Biochemist: The target is an SRPBCC domain-containing protein from Actinomycetes.

Target sequence: MSTIRWPAGHTPDGAAIHVVNTGTTTAPPEAVWTWLIRPDHWAEYYGNVKKVKHISGPWPEVAIGSTFSWMTFNTRVTTKVTEFDPYARLAWTGGGLGSVGHHAWRLTPTGDGRTEIHTEETQRGAASRLFAPMLRRNMRTWHQRWVDELAVIAAGGRRP

Starting binder: FDFEFSDEFYDDAYDALEENPDEDPFDVLVRVISEHYGDELSEEQIRRLASFLGDIYKAFADFA

Backbone model:
């Protein structure tokens, strides 16, 4: 049973790639959230982000319909926010050359002022399928860095 | 692009490309497509599919 609300066409069953990453932080969900919804500040703590550019919709705090482009895995992708439940759930659909994916985040308080950070991504397309062995490993590694660095910066008391 | 490659083909193609990093990806892909689909596809169809997959491969390699 997945806790992610997958849109039709993006479910893990049949996806070329499906990665799952989790972590915890001493920060409350609200502190994690404020960093997560600012793509223009992702590069401050996550190294696999460059050249974030707003296209349309709510910005710099994203919400439903926010559309932006950015470089990740040395590839430019266009991203649109499709799920936005403040302090709890954020997800987007995005794609680039020969790939399309859905990337979702869930934040869950653990009862002592701490937060579980959960993220999953599925990808489809010829590029994702051809490079699945390399991309799956690299995405799992880098998304864990994203979770871990988000956990750290959220606990630091600073705002984006 | 409406041709559907099997999972086995994609795995073999990835392995062949990785095992032959100095060979032109087009030539590698022509060989792997021929091995899997040579009885089904013409030489022209194989070359078009290899070109499509080779362009994707080169694009990802160039963004490293």
């Amino acid at each position: 049973m997945s806790t992610i609300r997958w849109p039709a066409g993006h479910t893990p069953d049949g996806a070329a790639i499906h990665v799952v990453n989790t972590g915890t932080t001493t920060a409350p969900p609200e502190a994690v959230w404020t960093w997560l919804i600012r793509p223009d500040h992702w590069a401050e703590y996550y190294g696999n982000v460059k050249k974030v550019k707003h296209i349309s919709g709510p910005w710099p705090e994203v919400a439903i319909g926010s559309t932006f482009s950015w470089m990740t895995f040395n590839t430019r992708v266009t991203t649109k926010v499709t799920e936005f439940d403040p302090y709890a759930r954020l997800a987007w659909t995005g794609g680039g050359l020969g790939s399309v994916g859905h990337h979702a985040w869930r934040l869950t308080p653990t009862g002592d002022g701490r937060t579980e950070i959960h993220t999953e991504e599925t990808q489809r397309g010829a590029a994702s399928r051809l490079f699945a062995p390399m991309l799956r490993r690299n995405m799992r590694t880098w998304h864990q860095r994203w979770v871990d660095e988000l956990a750290v910066i959220a606990a630091g008391g600073r705002r984006p | 692009f409406d041709f559907e490659f099997s999972d086995e083909f994609y795995d073999d193609a990835y392995d062949a490309l990785e095992e032959n990093p100095d060979e032109d990806p087009f030539d590698v892909l022509v060989r792997v497509i021929s091995e899997h689909y040579g009885d089904e596809l013409s030489e022209e169809q194989i070359r078009r599919l290899a070109s499509f997959l080779g362009d994707i491969y080169k694009a990802f390699a160039d963004f490293a």

Every structure and outcome here is computed, and none is measured.

What happens with Y14I/I56W?

Structural biologist: The binder's Y14, in helix 1, lies against the target's L130, F131, P133 and M134, while I56, in helix 3, meets target A127 and F131. The mutant is a far poorer predicted binder and is dropped. The model cannot place it reliably, so lost ring contacts or crowding by tryptophan are only guesses.

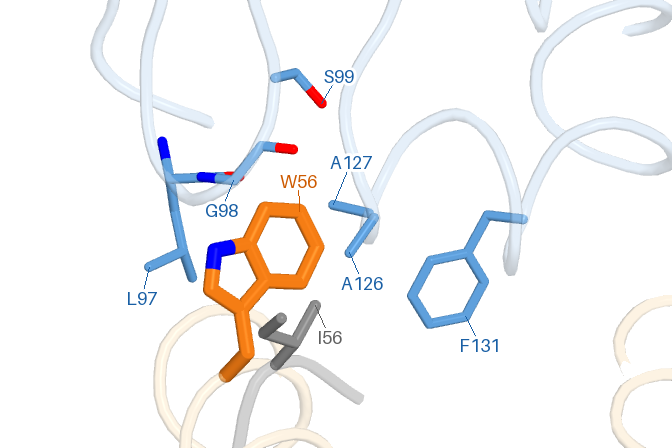
I56W laid onto the earlier design's pose near target A127 and F131, with the old side chain gray, the new one orange and target residues blue. These views use one predicted model apiece and draw its polar contacts as dashes; the text follows the consensus of the predictions, so the two can differ.

Biochemist: What about L49I/A64L?

Structural biologist: Neither L49 in helix 3 nor A64 at the binder's tail keeps contact with the target. This mutant comes out far ahead in the prediction and becomes the best design so far. L64 grazes target N138, binder A59 gains a backbone hydrogen bond to target N74, and binder F60 reaches target T75. Helix 3 may sit better, though neither mutation can be credited alone.

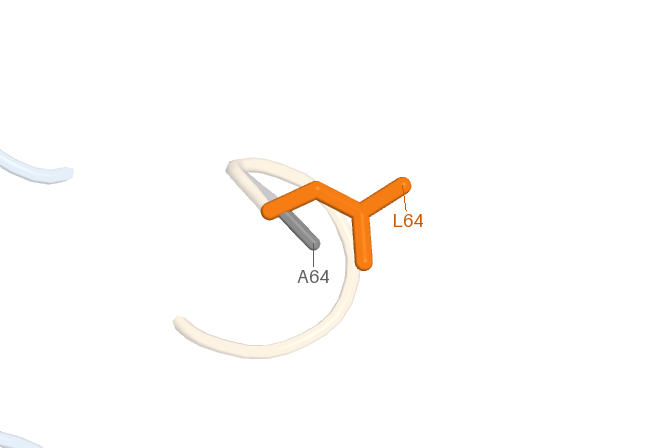
A64L, with the old binder laid onto the new pose.

Biochemist: How does A13L/F52K fare?

Structural biologist: A13, in helix 1, just reaches target L130, and F52, in helix 3, rests on the target's loop at L97 and G98. The mutant is far less likely to bind, by the model. No dependable placement emerges, so contacts cannot tell us why.

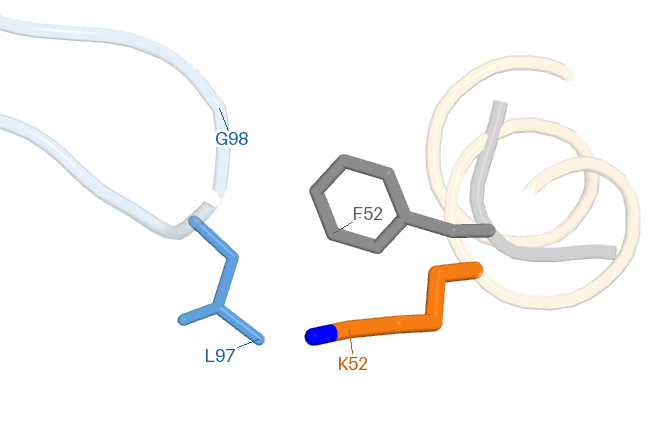
F52K laid onto the earlier design's pose, beside target L97 and G98.

Biochemist: And D7Y/F52W?

Structural biologist: D7, in helix 1, forms a salt bridge with target R129, and F52 covers target L97 and G98. Predicted binding is much worse. Y7 leans on R129, W52 adds target A126, and binder Y14 leaves target L130. Losing the charge pair is a plausible cost, though the bulkier tryptophan may contribute.

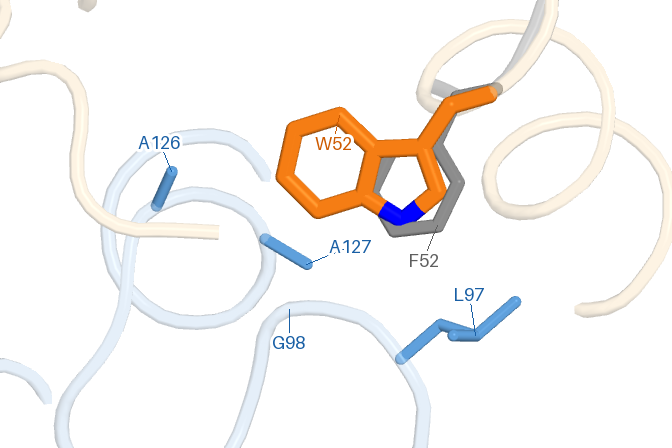
F52W with target L97, G98, A126 and A127.

Biochemist: What does I56L/A61R do?

Structural biologist: Both are in helix 3, where I56 touches target A127 and F131 and A61 has no lasting partner. The mutant is a better predicted binder, so both mutations are kept. L56 lightly touches target T75, L97, A127 and F131, R61 grazes target M134, and binder Y14 loses target L130. These contacts explain little, but leucine may suit the helix better than isoleucine, which branches close to the backbone.

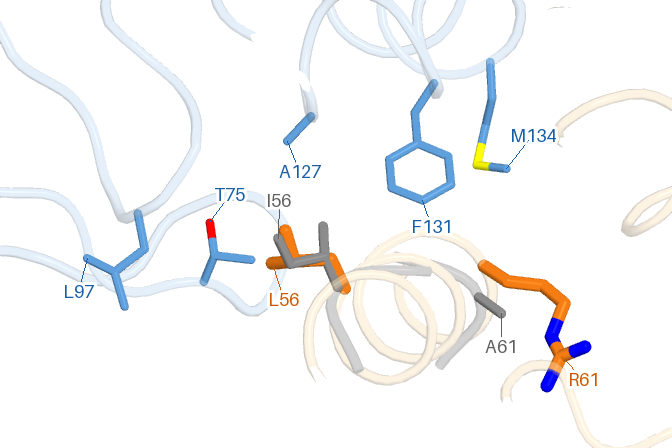
I56L/A61R with target T75, L97, A127, F131 and M134.

Biochemist: What comes of F52Y/L56F?

Structural biologist: F52 sits on target L97 and G98, and L56 makes those light contacts. The prediction is essentially unchanged, so neither mutation is kept. Y52 hydrogen-bonds to the backbone of L97, and F56 presses against target T75, A127, F131 and L135. However, binder F60 loses T75 and F131, suggesting that the rings at 56 and 60 compete for one surface.

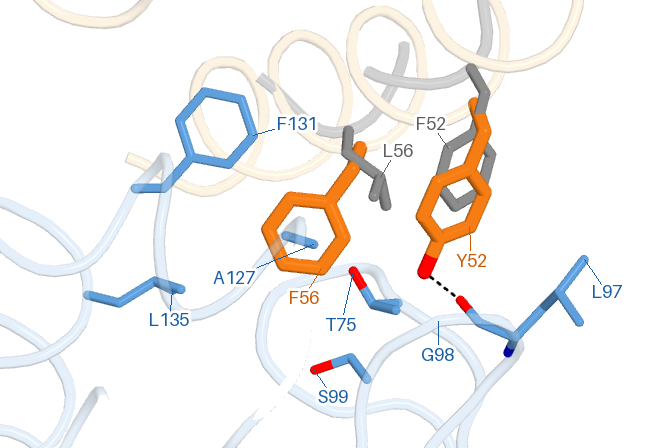
F52Y/L56F with target T75, L97, A127, F131 and L135.

Biochemist: How about Y14M/D62Y?

Structural biologist: Y14 now lies over target F131, P133 and M134, while D62, in helix 3, brushes target N74. This pair falls far behind in the prediction, with no trustworthy bound arrangement. Flexible methionine may be a poor substitute for a flat ring, but D62Y could also be responsible.

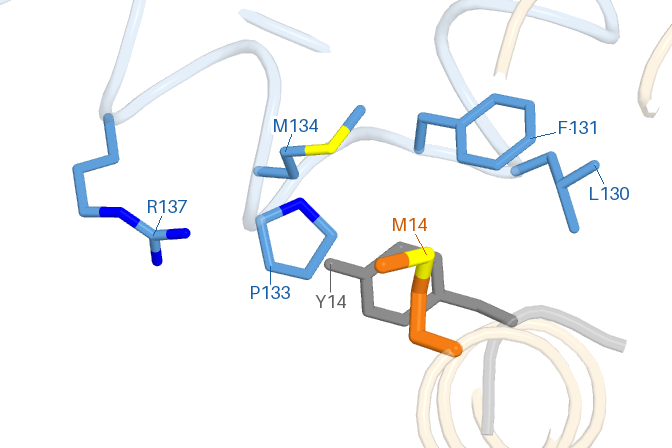
Y14M with target L130, F131, P133 and M134.

Biochemist: And A59H/F60I?

Structural biologist: In helix 3, A59 touches target N74 and makes a backbone hydrogen bond to it, while F60 nestles among target F73, T75, F131 and L135. The mutant is predicted to bind far worse. H59 hydrogen-bonds to the backbone of N74, and I60 meets target F131, M134 and L135 but misses F73 and T75. Isoleucine may be too short to span both sides of the site.

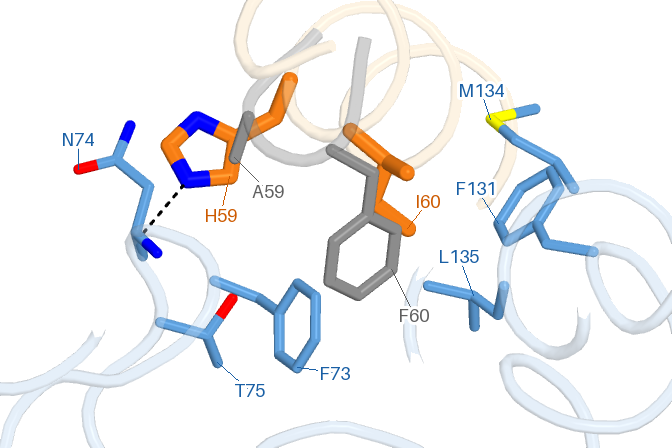
A59H/F60I with target F73, N74, T75, F131, M134 and L135.

Biochemist: What happens with L53F/L64A?

Structural biologist: L53, in helix 3, contacts target L130, and the terminal L64 rests on target N138. The mutant comes out ahead in the prediction and is now the best design so far. F53 reaches target A126, L130 and F131, and binder A13 and Y14 settle against L130 too. The restored A64 makes no lasting contact. The ring probably fills this hydrophobic patch more fully, although its effect is not isolated.

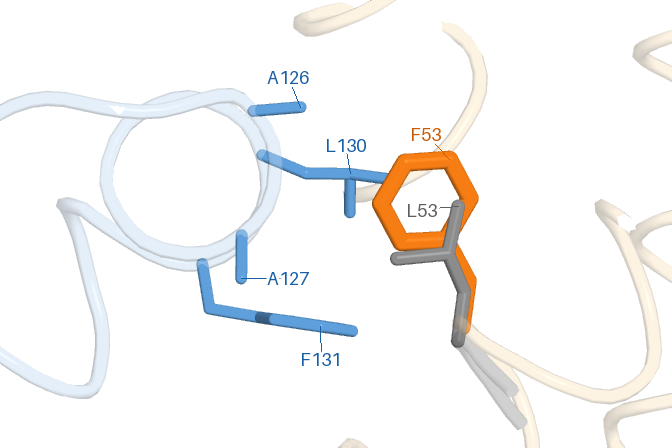
L53F with target A126, A127, L130 and F131.

Biochemist: What about E18L/F53P?

Structural biologist: E18, in helix 1, skims target M134, and F53 covers target A126, L130 and F131. By the model, binding is far less likely, and the binder's position is uncertain. Proline removes the ring and lacks the backbone hydrogen that holds a helix together, so it probably distorts helix 3.

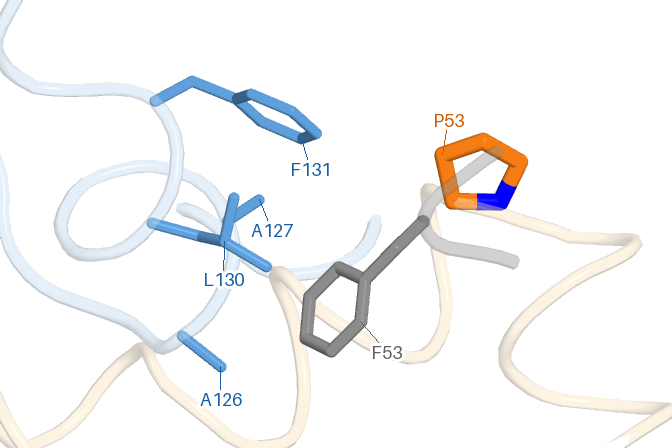
F53P laid onto the earlier design's pose, near target A126, L130 and F131.

Biochemist: How does A13M/F63W compare?

Structural biologist: A13 touches target L130, and F63, in the binder's tail, sits among target N48, F73, N74 and W142. This is a poorer predicted binder. Both new residues keep those partners, but binder Y14 loses L130. Methionine may crowd its neighbour, though the contacts give no firm explanation.

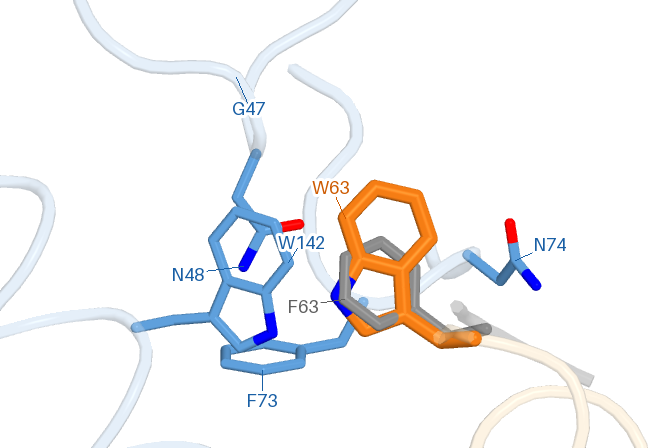
F63W with target N48, F73, N74 and W142.

Biochemist: And Y10W/F60W?

Structural biologist: Y10, in helix 1, lies along target A126, R129 and L130, and F60 spans target F73, T75, F131 and L135. The mutant comes out behind in the prediction. W10 keeps the same partners, while W60 adds target A127 and M134 and a hydrogen bond to the backbone of F73. Yet binder D7 loses its backbone hydrogen bond to R129, and binder A13 and L56 lose contacts, so the larger rings may nudge other residues away.

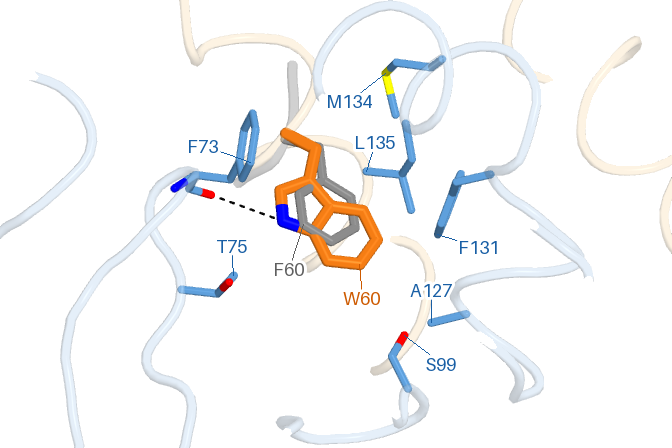
F60W with target F73, T75, A127, F131, M134 and L135.

Biochemist: What does F53V/F63Y do?

Structural biologist: F53 meets target A126, L130 and F131, and F63 meets target N48, F73, N74 and W142. The model expects much worse binding. V53 retains only F131, and binder F52 loses target G98, whereas Y63 keeps its partners and adds a backbone hydrogen bond to W142. That points tentatively to small valine leaving the hydrophobic patch underfilled.

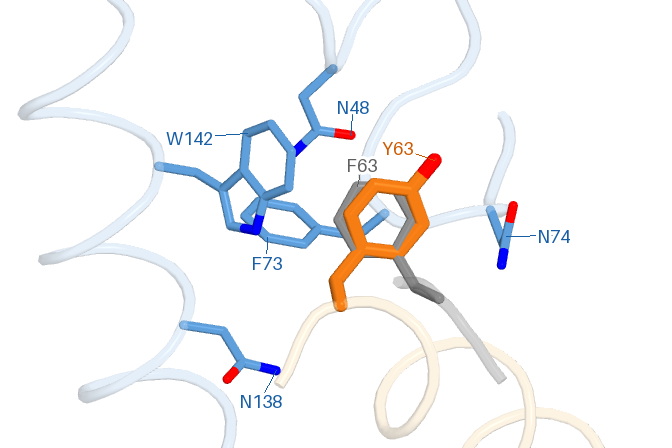
F63Y with target N48, F73, N74 and W142.

Biochemist: How about A13G/E44S?

Structural biologist: A13 rests against target L130, while E44, in helix 3, has no regular target partner. The mutant comes out level in the prediction and is not carried forward. G13 only grazes L130, S44 stays clear, and binder D7, Y14 and L56 each lose a contact. Such losses evidently need not be costly, which cautions against leaning on them to explain other mutants.

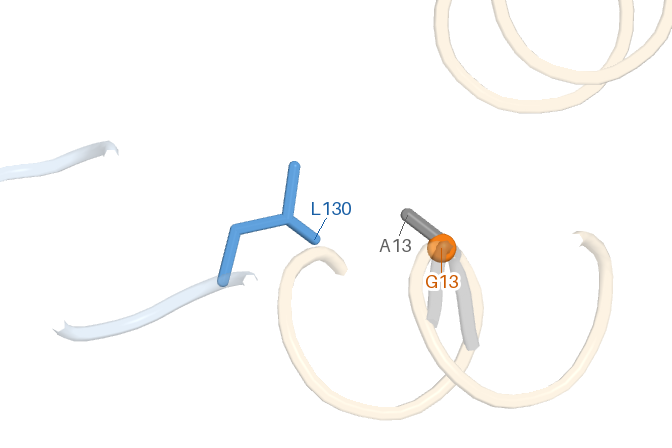
A13G with target L130.

Biochemist: What comes of F60Y/F63W?

Structural biologist: F60 contacts target F73, T75, F131 and L135, and F63 contacts target N48, F73, N74 and W142. Predicted binding is about the same, and the best design so far stays. Both rings keep their partners, Y60 adds target M134, and W63 hydrogen-bonds to N48. These aromatic swaps seem tolerated, making A13M the likelier culprit in A13M/F63W.

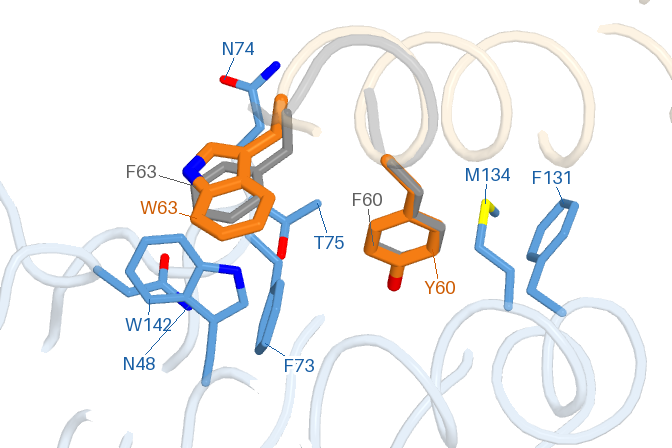
F60Y/F63W with target N48, F73, N74, T75, F131, M134 and W142.

Biochemist: And Y14F/F52R?

Structural biologist: Y14 covers target L130, F131, P133 and M134, and F52 lies on target L97 and G98. The mutant is about as likely to bind, by the model, and is not adopted. F14 keeps all but L130, R52 still touches L97, and binder F1 gains target L97 and A126. The hydroxyl at 14 looks dispensable, and positive charge at 52 seems insufficient to explain the A13L/F52K result.

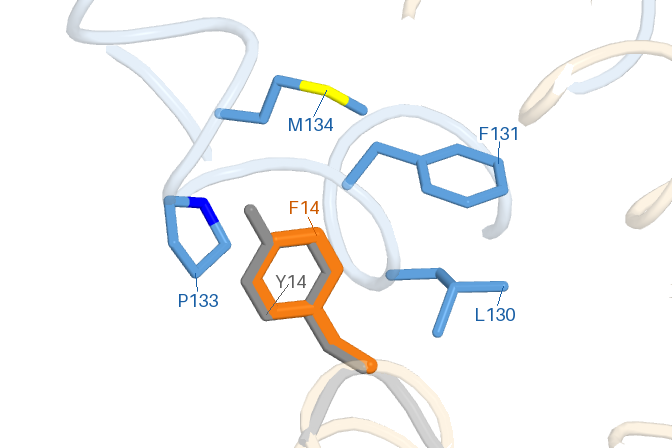
Y14F with target L130, F131, P133 and M134.

Biochemist: What happens with F60E/F63Y?

Structural biologist: F60 sits among target F73, T75, F131 and L135, with F63 beside target N48, F73, N74 and W142. This mutant is predicted to bind worse. E60 hydrogen-bonds to T75 and reaches target M134 but loses F131, while Y63 adds a hydrogen bond to N48. The new bonds probably fail to repay the cost of putting a charge among hydrophobic side chains, though Y63 may share the blame.

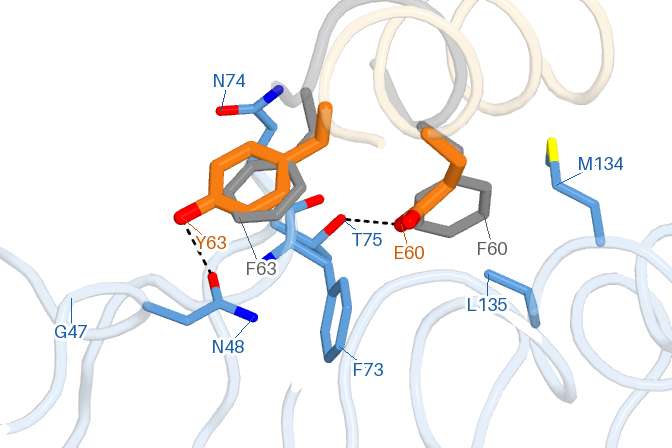
F60E/F63Y with target N48, F73, N74, T75, M134 and L135.

Biochemist: How does Y14W/F63Q fare?

Structural biologist: Y14 touches target L130, F131, P133 and M134, and F63 touches target N48, F73, N74 and W142. The result is a comparable predicted binder, so neither mutation is retained. W14 keeps all but L130, and Q63 rests on F73 and hydrogen-bonds to the backbone of N74. Position 14 seems to accept different rings, and a polar contact may offset the lost ring at 63.

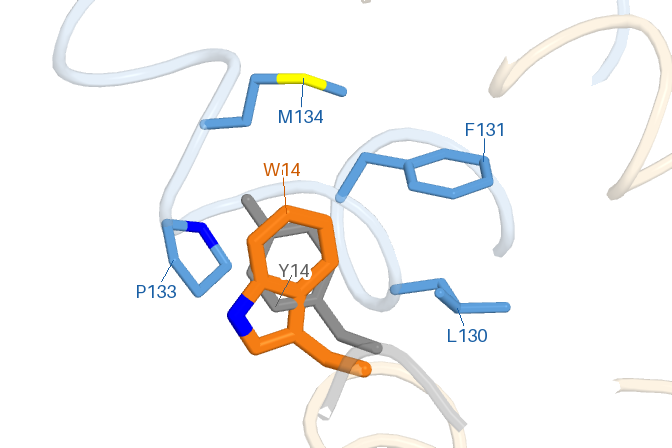
Y14W with target L130, F131, P133 and M134.

Biochemist: Which design is best overall?

Structural biologist: It carries L49I/L53F/I56L/A61R and is predicted to bind far better than the start, with a confidently modelled interface.

Final sequence: FDFEFSDEFYDDAYDALEENPDEDPFDVLVRVISEHYGDELSEEQIRRIASFFGDLYKAFRDFA

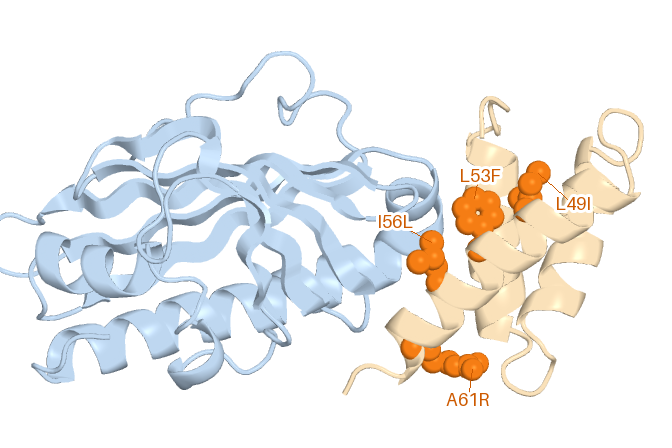
The whole final complex, with the target pale blue, the binder pale orange and side chains that differ from the start as orange spheres.

Biochemist: What does this target want from a binder?

Structural biologist: The predictions favor hydrophobic cover over the target's helical stretch from A126 to L135, supplied by binder Y10, A13, Y14, F53, L56, Y57 and F60. Alongside it, the binder's acidic D7 and D11 pair with target R129, F52 rests on target L97 and G98, and A59 and F63 engage the target loop around N74.

Because the mutations come in pairs, individual preferences are inferences. The model favors an aromatic ring at binder position 14, phenylalanine at 53, leucine or phenylalanine at 56, phenylalanine or tyrosine at 60, and a small residue at 13. Positions 52 and 63 accept some polar replacements. It disfavors designs that lose the acid at 7, put proline or valine at 53, or remove the ring at 14 or 60. Extra bulk or an added hydrogen bond does not by itself promise better predicted binding.